Variants of an antibody Fv against MJ0614

The target is the uncharacterized protein MJ0614 from Methanocaldococcus jannaschii.

Target sequence: MVMFMVFRILGRMTKIEKEIKEEEAKYDLIIKNEAKIEPIVAEEDMEFKQGDIKPIRIKKIKIPPMSVLLICPYGRHRVGHVVAVGEEVPMPIDVEREVDMAMFACGFEGEVKKGDLIGMLLILAAEKRE

Starting Fv, numbered sequentially along each chain: VH: QVQLQESGPGLVKPSETLSLTCTVSGFSISKYSSHWVRQAPGKGLEWLGVIRSFGGTKYNTPFTSRLTISVDTSKNQFSLKLSSVTAADTAVYYCARKKSQSLDHWGQGTLVTVSS VL: EIVLTQSPDFQSVTPKEKVTITCRASQSIWRSLHWYQQKPDQSPKLLIKHAKKLHSGIPSRFSGSGSGTDFTLTINSLEAEDAATYYCQQDYFLPLTFGQGTKLEIK

A model of the two together, with the target as the first chain:
Amino acid sequence: MVMFMVFRILGRMTKIEKEIKEEEAKYDLIIKNEAKIEPIVAEEDMEFKQGDIKPIRIKKIKIPPMSVLLICPYGRHRVGHVVAVGEEVPMPIDVEREVDMAMFACGFEGEVKKGDLIGMLLILAAEKRE
Amino acid sequence: QVQLQESGPGLVKPSETLSLTCTVSGFSISKYSSHWVRQAPGKGLEWLGVIRSFGGTKYNTPFTSRLTISVDTSKNQFSLKLSSVTAADTAVYYCARKKSQSLDHWGQGTLVTVSS
Amino acid sequence: EIVLTQSPDFQSVTPKEKVTITCRASQSIWRSLHWYQQKPDQSPKLLIKHAKKLHSGIPSRFSGSGSGTDFTLTINSLEAEDAATYYCQQDYFLPLTFGQGTKLEIK
């Protein structure tokens, strides 16, 4: 059984994820000429040791329906960077999503403070090819 | 053929609960978002809320304390309950299916009058 | 919430003429804008989705354009049955919102 990595990015690892049907996980997308960038901002203080990969609360980001998400690879924090964003309940791509958690990977021992810019989220408009 | 049909009492007394059911055919409600929209006489369209294919609900801000949308997948029906109604809730109530981000099929609508 | 403002509120039009209805969003909504037609005592009917995609079964005299904040519905040769109220609607963010409506009448 193969799970799409993109779909798992929508949910928290600590929640029971809804099994998706293969037909719901496969579709062609048309990427449109619309995009936006949203800052990923820490909503809590957290200390990290080198090599930690753990969740941190972030300021909520609203995602329009039918959007593809990318973590911008340009580093924004000296301690580490965001590898994924998510919310408590995984949502399919065709509804509005509200991400409130980021998985943060630490490259150096240090602290992330509430209000720190820890990454950028690129949000691309898409539509399902029928 | 895709069809949606609203049903329920056309007259509701103030302070009571307005209750409507949408029965659908030609598709499974478990595959799409199911929406309620209303239109007061002579007025525009007002979105009330949605129950999504996975069961989650979202309500328009003025209705968050009074509105409940629920689904019965075995009957292919979804329902609306609006508590503590007033004359301002008098409207035609529509159920609608959302497909590809648009409301592509609507019920015929049912007028609900709130009157003592 | 995202406010949609239509213009005009009302228009009386001669058959076979071109009609243009505009919808302005209070913020960018990309192309997440849909158009509906509502005839008296009927439910709304989807015409245009995603700003410019004609819904199945809708006559080709209807077209849509725009992105971001400014959108237009065009009827390129008005027919008598096109007398109705027209609504734009966005699904960029919840709550879903509609424009106030544009009523078209035939002269």
């Amino acid at each position: 059984m193969v799970m799409f990595m993109v779909f798992r990015i929508l949910g928290r690892m600590t929640k029971i994820e809804k099994e998706i049907k293969e037909e719901e996980a496969k579709y062609d997308l048309i990427i449109k000429n619309e995009a936006k960038i949203e800052p990923i901002v820490a909503e809590e203080d957290m200390e990290f040791k080198q090599g930690d990969i753990k969740p941190i609360r972030i300021k909520k980001i609203k995602i329009p329906p039918m959007s593809v998400l990318l973590i911008c690879p340009y580093g924004r924090h000296r301690v580490g960077h965001v590898v994924a964003v998510g919310e408590e309940v995984p949502m399919p791509i065709d509804v509005e999503r509200e991400v409130d958690m980021a998985m943060f990977a630490c490259g150096f021992e240090g602290e992330v403070k509430k209000g720190d810019l820890i990454g950028m989220l690129l949000i691309l408009a898409a539509e399902k090819r029928e | 053929q895709v069809q949606l049909q609203e049903s329920g009492p056309g007259l509701v007394k103030p302070s009571e609960t307005l209750s409507l059911t949408c029965t659908v055919s030609g598709f499974s409600i478990s595959k799409y978002s199911s929406h309620w929209v209303r239109q007061a006489p002579g007025k525009g369209l007002e979105w009330l809320g949605v129950i999504r294919s996975f069961g989650g609900t979202k309500y328009n801000t003025p209705f968050t304390s009074r509105l409940t949308i629920s689904v019965d997948t075995s009957k292919n029906q979804f329902s609306l309950k609006l508590s503590s109604v007033t004359a301002a809730d008098t409207a035609v109530y529509y159920c609608a299916r959302k497909k590809s981000q648009s409301l592509d099929h609507w019920g015929q609508g049912t007028l609900v009058t709130v009157s003592s | 919430e995202i406010v949609l403002t239509q213009s005009p509120d009302f228009q009386s039009v001669t058959p076979k003429e071109k009609v243009t209805i505009t919808c302005r969003a209070s913020q960018s909504i990309w192309r997440s804008l849909h158009w509906y037609q509502q005839k008296p005592d009927q439910s709304p009917k989807l015409l245009i989705k995603h700003a410019k995609k004609l819904h199945s079964g809708i006559p080709s005299r209807f077209s849509g354009s725009g992105s971001g904040t400014d959108f237009t519905l065009t009827i390129n040769s008005l027919e008598a049955e096109d007398a109705a109220t027209y609504y734009c609607q966005q699904d960029y963010f919840l709550p879903l919102t509609f424009g106030q409506g544009t009523k078209l009448e035939i002269k």

All structures and binding effects described here are computed predictions, and none is an experimental measurement.

1. What does light Trp30→Val do in CDR-L1? Prediction: Predicted affinity is far lower. The tryptophan lies against target Glu34, Ala35, Lys36, Pro64, Ile123, Leu124 and Ala125. With valine, which is probably too small to span this patch, the Fv cannot be placed reliably. The starting design remains the parent sequence.

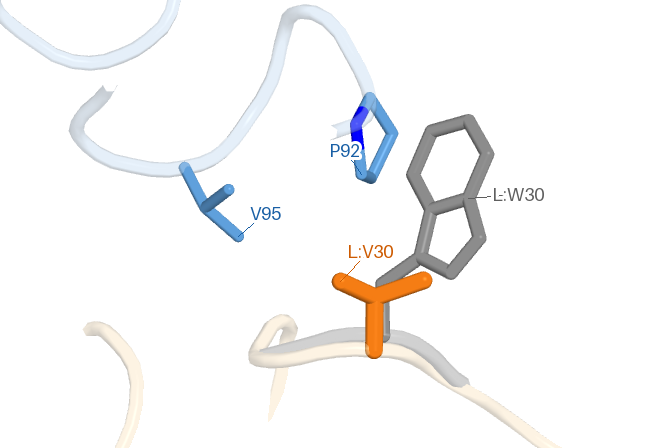
Light Trp30→Val near target Pro92 and Val95, with the old binder overlaid on the new pose (old side chain gray, new orange, target residues blue). In every panel, a dashed line is a polar contact in that particular model; only those that persist from model to model count as bonds in the text.

2. What follows from light Phe93→Gln in CDR-L3? Prediction: The variant ranks far worse. The phenyl ring rests against target Lys62, Ile63, Pro64 and Glu96. A flexible polar amide is likely a poor substitute for that nonpolar surface, and the modelled binding mode becomes uncertain.

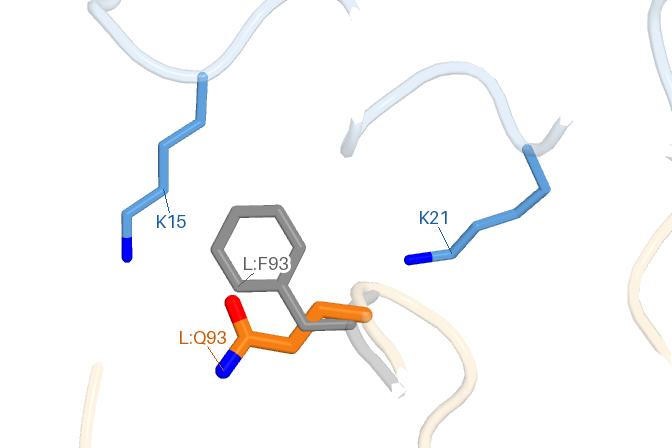
Light Phe93→Gln near target Lys15 and Lys21, with the old binder overlaid on the new pose.

3. How does light Phe93→Ile compare with the parent sequence? Prediction: Predicted affinity decreases sharply. No dependable pose shows whether isoleucine reaches the ring's site around target Pro64. The result suggests that hydrophobic character alone is insufficient here.

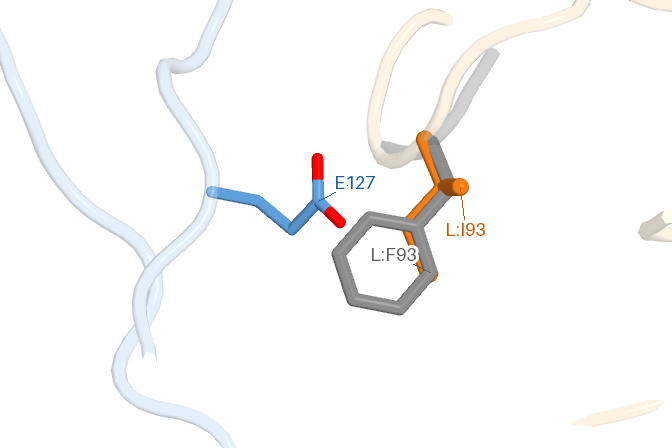
Light Phe93→Ile near target Glu127, with the old binder overlaid on the new pose.

4. What is the effect of heavy Arg52→Tyr + light Trp30→Leu? Prediction: The predicted effect is strongly negative. Heavy Arg52, in CDR-H2, only grazes target Met91, Val95 and Glu96, whereas light Trp30 covers a broad patch. Losing the indole is the likelier cause, but the new contacts are unresolved and this variant cannot separate the replacements.

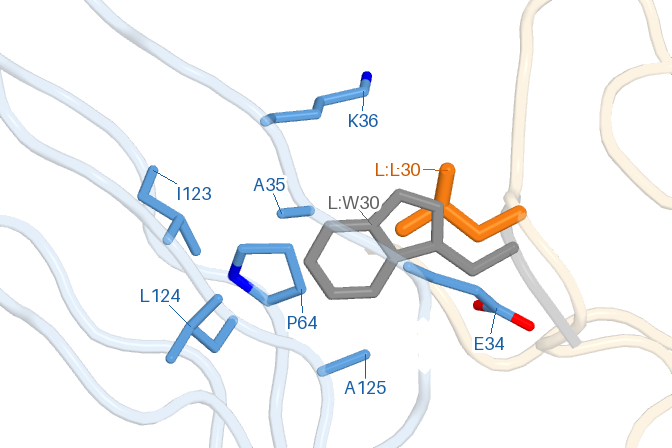
Light Trp30→Leu beside target Glu34, Lys36, Pro64 and Ile123.

5. How does light Trp30→Tyr fare? Prediction: It comes out far behind in the prediction, without a trustworthy pose. Tyrosine is aromatic, but its smaller ring probably cannot cover both target strands, around Ala35 and Leu124, as the indole does.

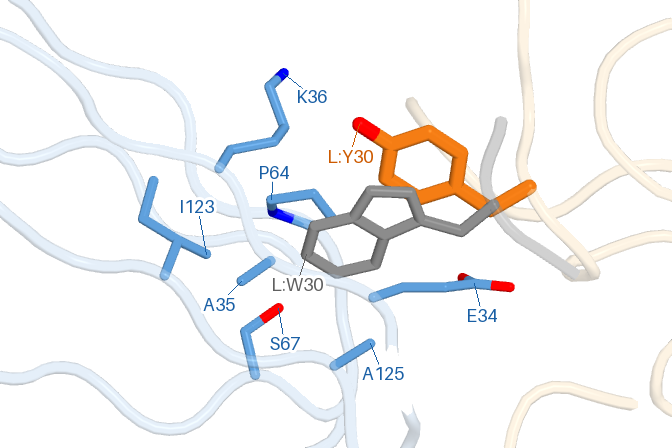
Light Trp30→Tyr beside target Glu34, Lys36, Pro64, Ser67 and Ile123.

6. What happens with light Phe93→Tyr? Prediction: Predicted affinity is much lower. The replacement adds only a hydroxyl to the ring beside target Lys62, Ile63 and Pro64. That group may be hard to fit or costly to bury, though the complex is too uncertain to tell.

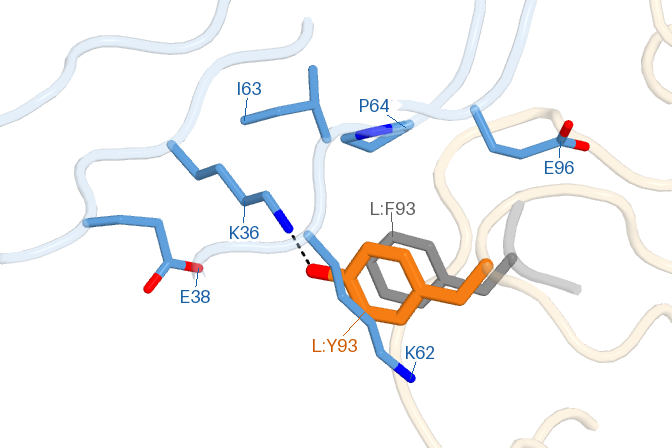
Light Phe93→Tyr beside target Lys62, Ile63, Pro64 and Glu96.

7. What does heavy Lys98→Arg do in CDR-H3? Prediction: Predicted affinity increases slightly. Lysine has no consistent contact with the target, while arginine donates a hydrogen bond to the backbone of target Asp94. Its longer side chain plausibly supplies the reach while preserving the charge. This variant becomes the parent sequence.

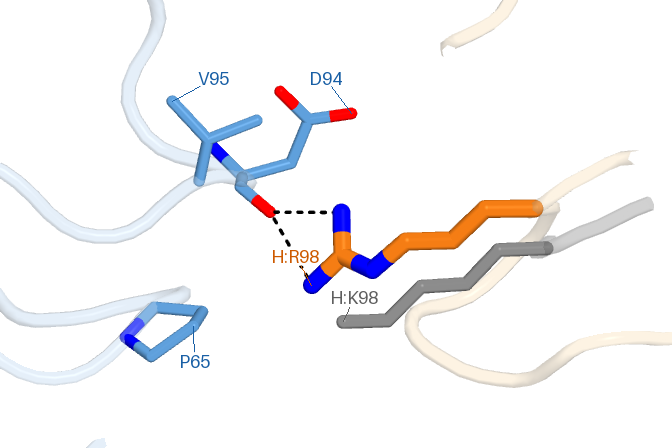
Heavy Lys98→Arg beside target Pro65, Asp94 and Val95.

8. How does light Tyr92→Gln + light Phe93→Trp rank? Prediction: It ranks far worse. In CDR-L3, light Tyr92 hydrogen-bonds to target Lys36, and both original rings touch target Pro64. Removing one ring and enlarging the other may spoil this fit, but no reliable structure emerges, and neither replacement can be blamed alone.

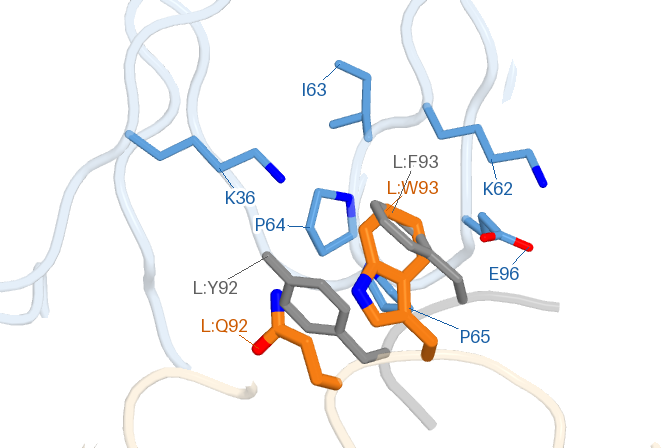
Light Tyr92→Gln + light Phe93→Trp beside target Lys36, Lys62, Pro64 and Glu96.

9. What follows from heavy Lys58→Tyr + light Trp30→Ser? Prediction: Predicted affinity decreases greatly, and the Fv's position is left in doubt. The pair removes both the salt bridge from heavy Lys58, in CDR-H2, to target Glu98 and the broad indole contact. Earlier variants suggest that losing the tryptophan could be enough.

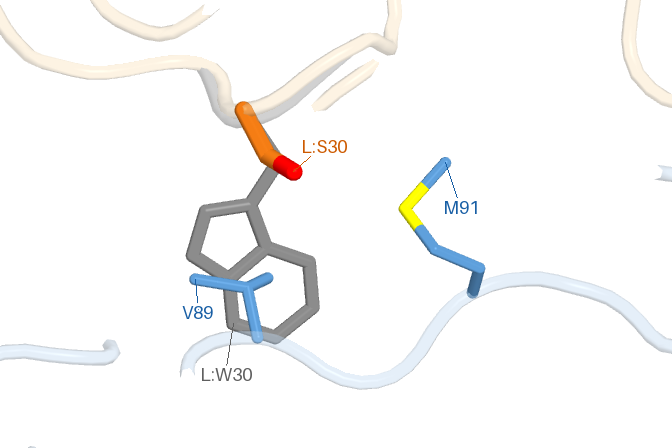
Light Trp30→Ser near target Val89 and Met91, with the old binder overlaid on the new pose.

10. What is the effect of heavy Ser30→Arg + light Arg31→His? Prediction: The ranking is about the same. In CDR-H1, heavy Arg30 forms a salt bridge to target Glu19 where serine had no lasting contact. In CDR-L1, light Arg31 pairs with target Glu34 but sits near the like charge of target Lys32; histidine hydrogen-bonds to both and leans on the lysine. Heavy Ser100 also gains a hydrogen bond to target Glu130. These gains may merely offset the lost salt bridge, and neither replacement is kept.

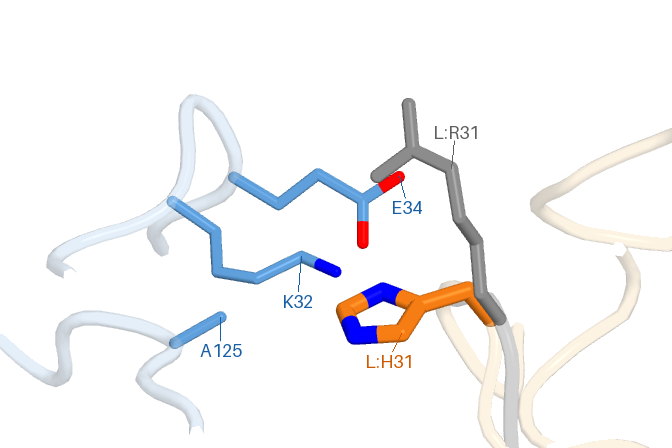
Light Arg31→His beside target Lys32, Glu34 and Ala125.

11. How does light Trp30→Phe fare? Prediction: Predicted affinity is far lower, and the pose is unreliable. Phenylalanine lacks tyrosine's hydroxyl yet also falls far short, so the patch around target Ala35 and Ile123 seems to need the size and shape of the indole.

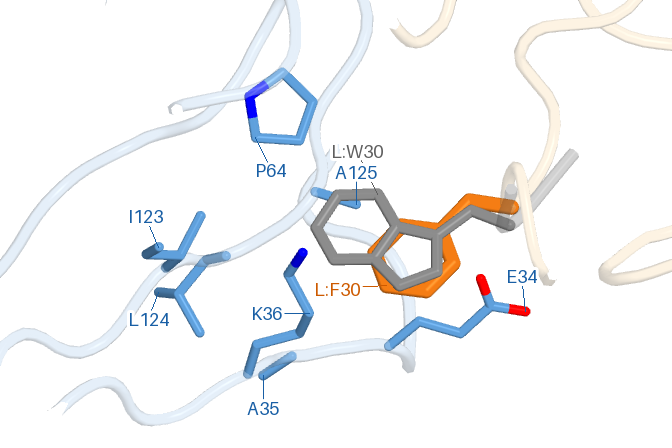
Light Trp30→Phe beside target Ala35, Lys36, Pro64 and Ile123.

12. What happens with heavy Arg52→Tyr + light Arg31→Ser? Prediction: Predicted affinity is higher. Heavy Tyr52 settles against target Met91 and Val95, nonpolar side chains that arginine only brushed. Light Ser31 trades the salt bridge with target Glu34 for hydrogen bonds to it, including a backbone one, and removes a positive charge near target Lys32. Either replacement could contribute, and both join heavy Arg98 in the parent sequence.

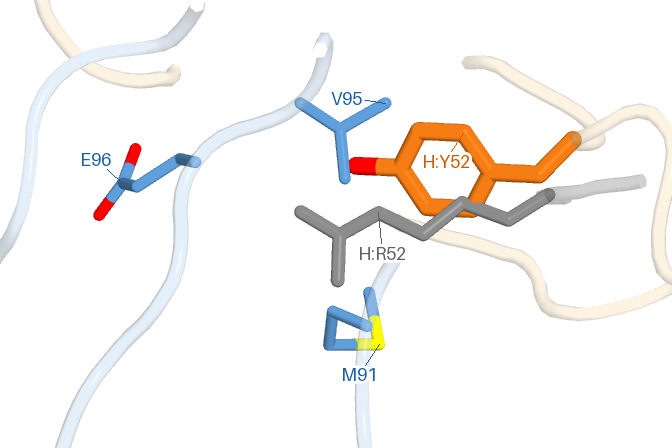
Heavy Arg52→Tyr beside target Met91, Val95 and Glu96.

13. What does light Ser31→Glu do? Prediction: Predicted affinity is essentially unchanged. Hydrogen bonds to target Glu34 give way to a salt bridge with target Lys32. Elsewhere, heavy Phe54 gains contact with target Val89, and heavy Lys58 pairs with target Glu98. The exchange appears roughly even, and serine stays.

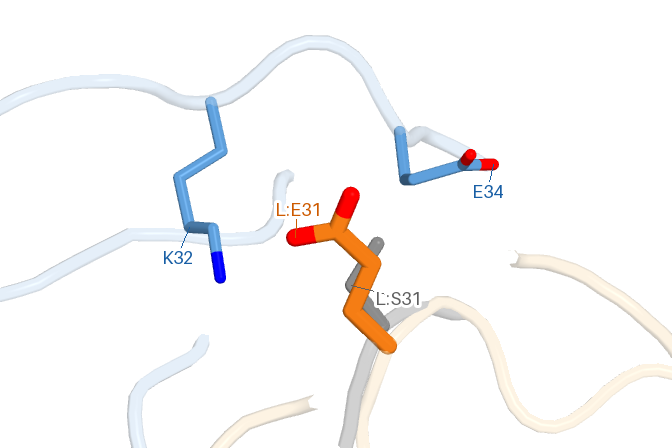
Light Ser31→Glu beside target Lys32 and Glu34.

14. How does heavy Gln101→Leu + light Trp30→Phe rank? Prediction: It ranks far worse. Heavy Gln101, in CDR-H3, touches target Met66 in the parent sequence, but the variant's contacts cannot be assigned with confidence. Light Trp30→Phe was very unfavorable alone and probably explains this result too.

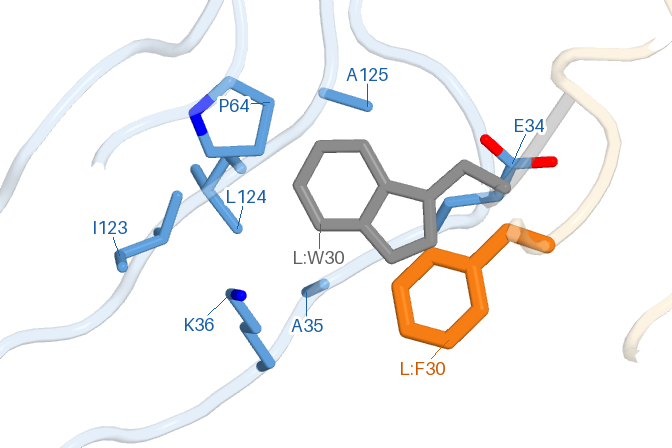
Light Trp30→Phe beside target Glu34, Pro64, Leu124 and Ala125.

15. What follows from light Trp30→Leu + light Ser31→Arg? Prediction: The predicted effect is strongly negative, with no well-defined complex. The variant gives up the indole and the serine that bonds to target Glu34. Earlier parent sequences held a pose with light Arg31, which makes the leucine the stronger suspect.

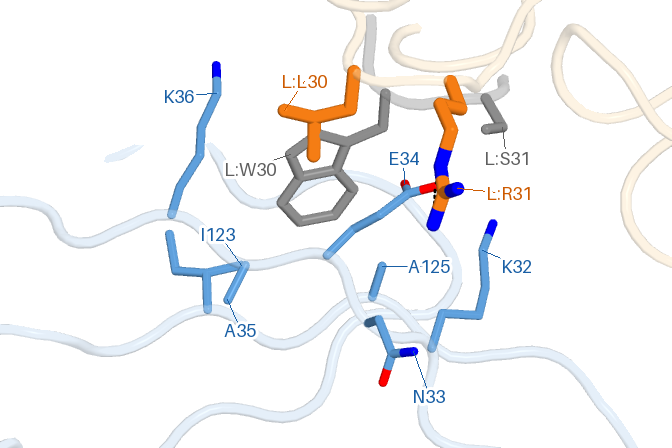
Light Trp30→Leu + light Ser31→Arg beside target Lys32, Glu34, Lys36 and Ile123.

16. What is the effect of heavy Gln101→Leu + light Phe93→Leu? Prediction: Predicted affinity decreases. Heavy Leu101 touches target Pro65 as well as Met66, while light Leu93 keeps target Lys62 and Pro64 but loses Glu96. Heavy Phe54 gains contact with target Val95 and Arg12, including a backbone hydrogen bond to the latter, and heavy Tyr52 loses target Met91. The lost aromatic contacts may outweigh the gains, though the replacements are not tested separately.

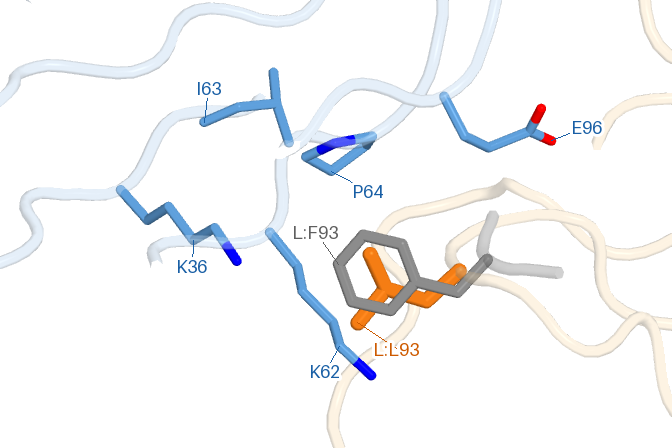
Light Phe93→Leu beside target Lys62, Ile63, Pro64 and Glu96.

17. What does heavy Ser33→His do in CDR-H1? Prediction: The variant comes out ahead in the prediction. Serine scarcely reaches target Val95, whereas histidine rests against it and hydrogen-bonds to target Asp94. The larger polar ring seems to suit these adjacent nonpolar and acidic residues. It is carried into the parent sequence.

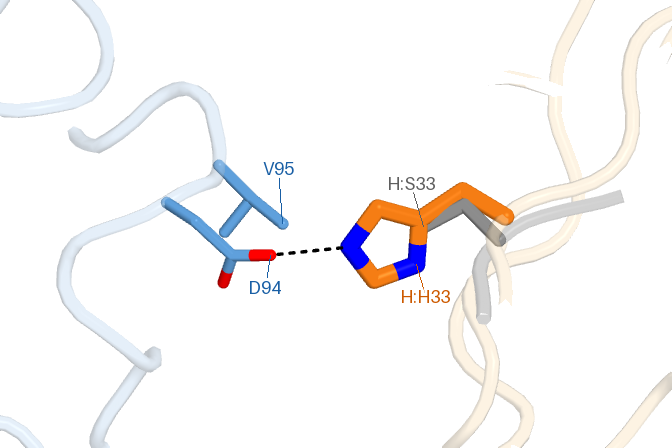
Heavy Ser33→His beside target Asp94 and Val95.

18. How does heavy Tyr52→Arg + heavy Phe54→Arg fare in CDR-H2? Prediction: Predicted affinity is lower. Heavy Arg52 keeps target Val95 but loses the tyrosine's contact with target Met91 and hydrogen bond to Glu96. Heavy Arg54 leaves target Met91 and Pro92 to lie against Lys18 and Ile20, with backbone hydrogen bonds to Lys18 and Glu19 and a salt bridge to Glu24. Heavy Lys31 pairs with target Glu23, and light Phe93 gains target Ile63 and Glu96. However, heavy Arg98 loses its salt bridge to target Glu96, heavy Gln101 its hydrogen bond to target Asp94, and light Trp30 its contact with target Leu124. The new contacts apparently do not repay these losses, and neither replacement is kept.

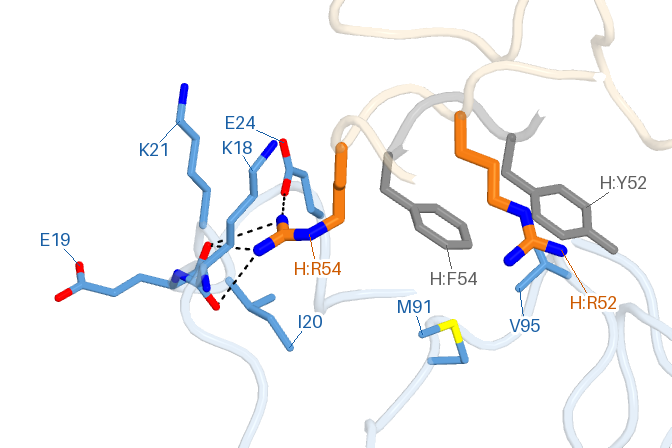
Heavy Tyr52→Arg + heavy Phe54→Arg beside target Lys18, Glu19, Glu24, Met91 and Val95.

The best design overall is variant 17, carrying heavy Ser33→His + heavy Arg52→Tyr + heavy Lys98→Arg + light Arg31→Ser. It ranks far better than the starting design, and its interface is predicted with confidence.

Final sequence: VH: QVQLQESGPGLVKPSETLSLTCTVSGFSISKYHSHWVRQAPGKGLEWLGVIYSFGGTKYNTPFTSRLTISVDTSKNQFSLKLSSVTAADTAVYYCARRKSQSLDHWGQGTLVTVSS VL: EIVLTQSPDFQSVTPKEKVTITCRASQSIWSSLHWYQQKPDQSPKLLIKHAKKLHSGIPSRFSGSGSGTDFTLTINSLEAEDAATYYCQQDYFLPLTFGQGTKLEIK

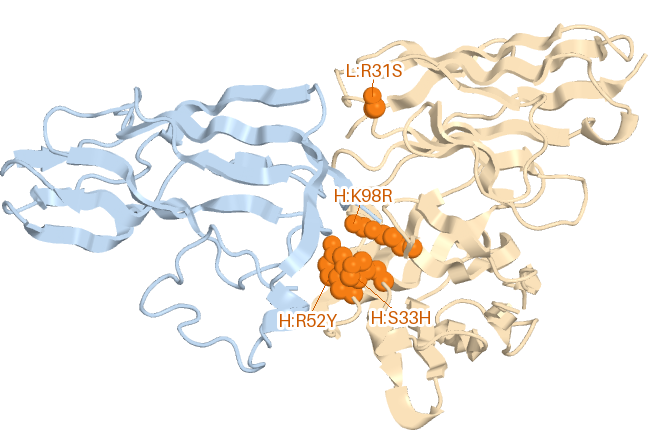
The final complex, with the target pale blue, the binder pale orange and side chains that differ from the start as orange spheres.

The predictions favor aromatic anchors on the light chain. Light position 30 calls for tryptophan across the target strands around Ala35 and Leu124, and light position 93 for phenylalanine against target Lys62 and Pro64. Light Tyr92 adds a hydrogen bond to target Lys36, though its contribution is never isolated. Light position 31 is more permissive, with serine and glutamate ranking alike.

On the heavy chain, the predictions favor side chains that reach the target loop from Met91 to Glu96. Histidine at heavy position 33 and, more modestly, arginine at 98 hydrogen-bond to target Asp94. Aromatic rings at heavy positions 52 and 54 cover target Met91, Pro92 and Val95, although their support comes from paired replacements. The predictions argue against replacing light Trp30 or Phe93, even with another aromatic residue, and against exchanging both CDR-H2 rings for arginines, even when new salt bridges form.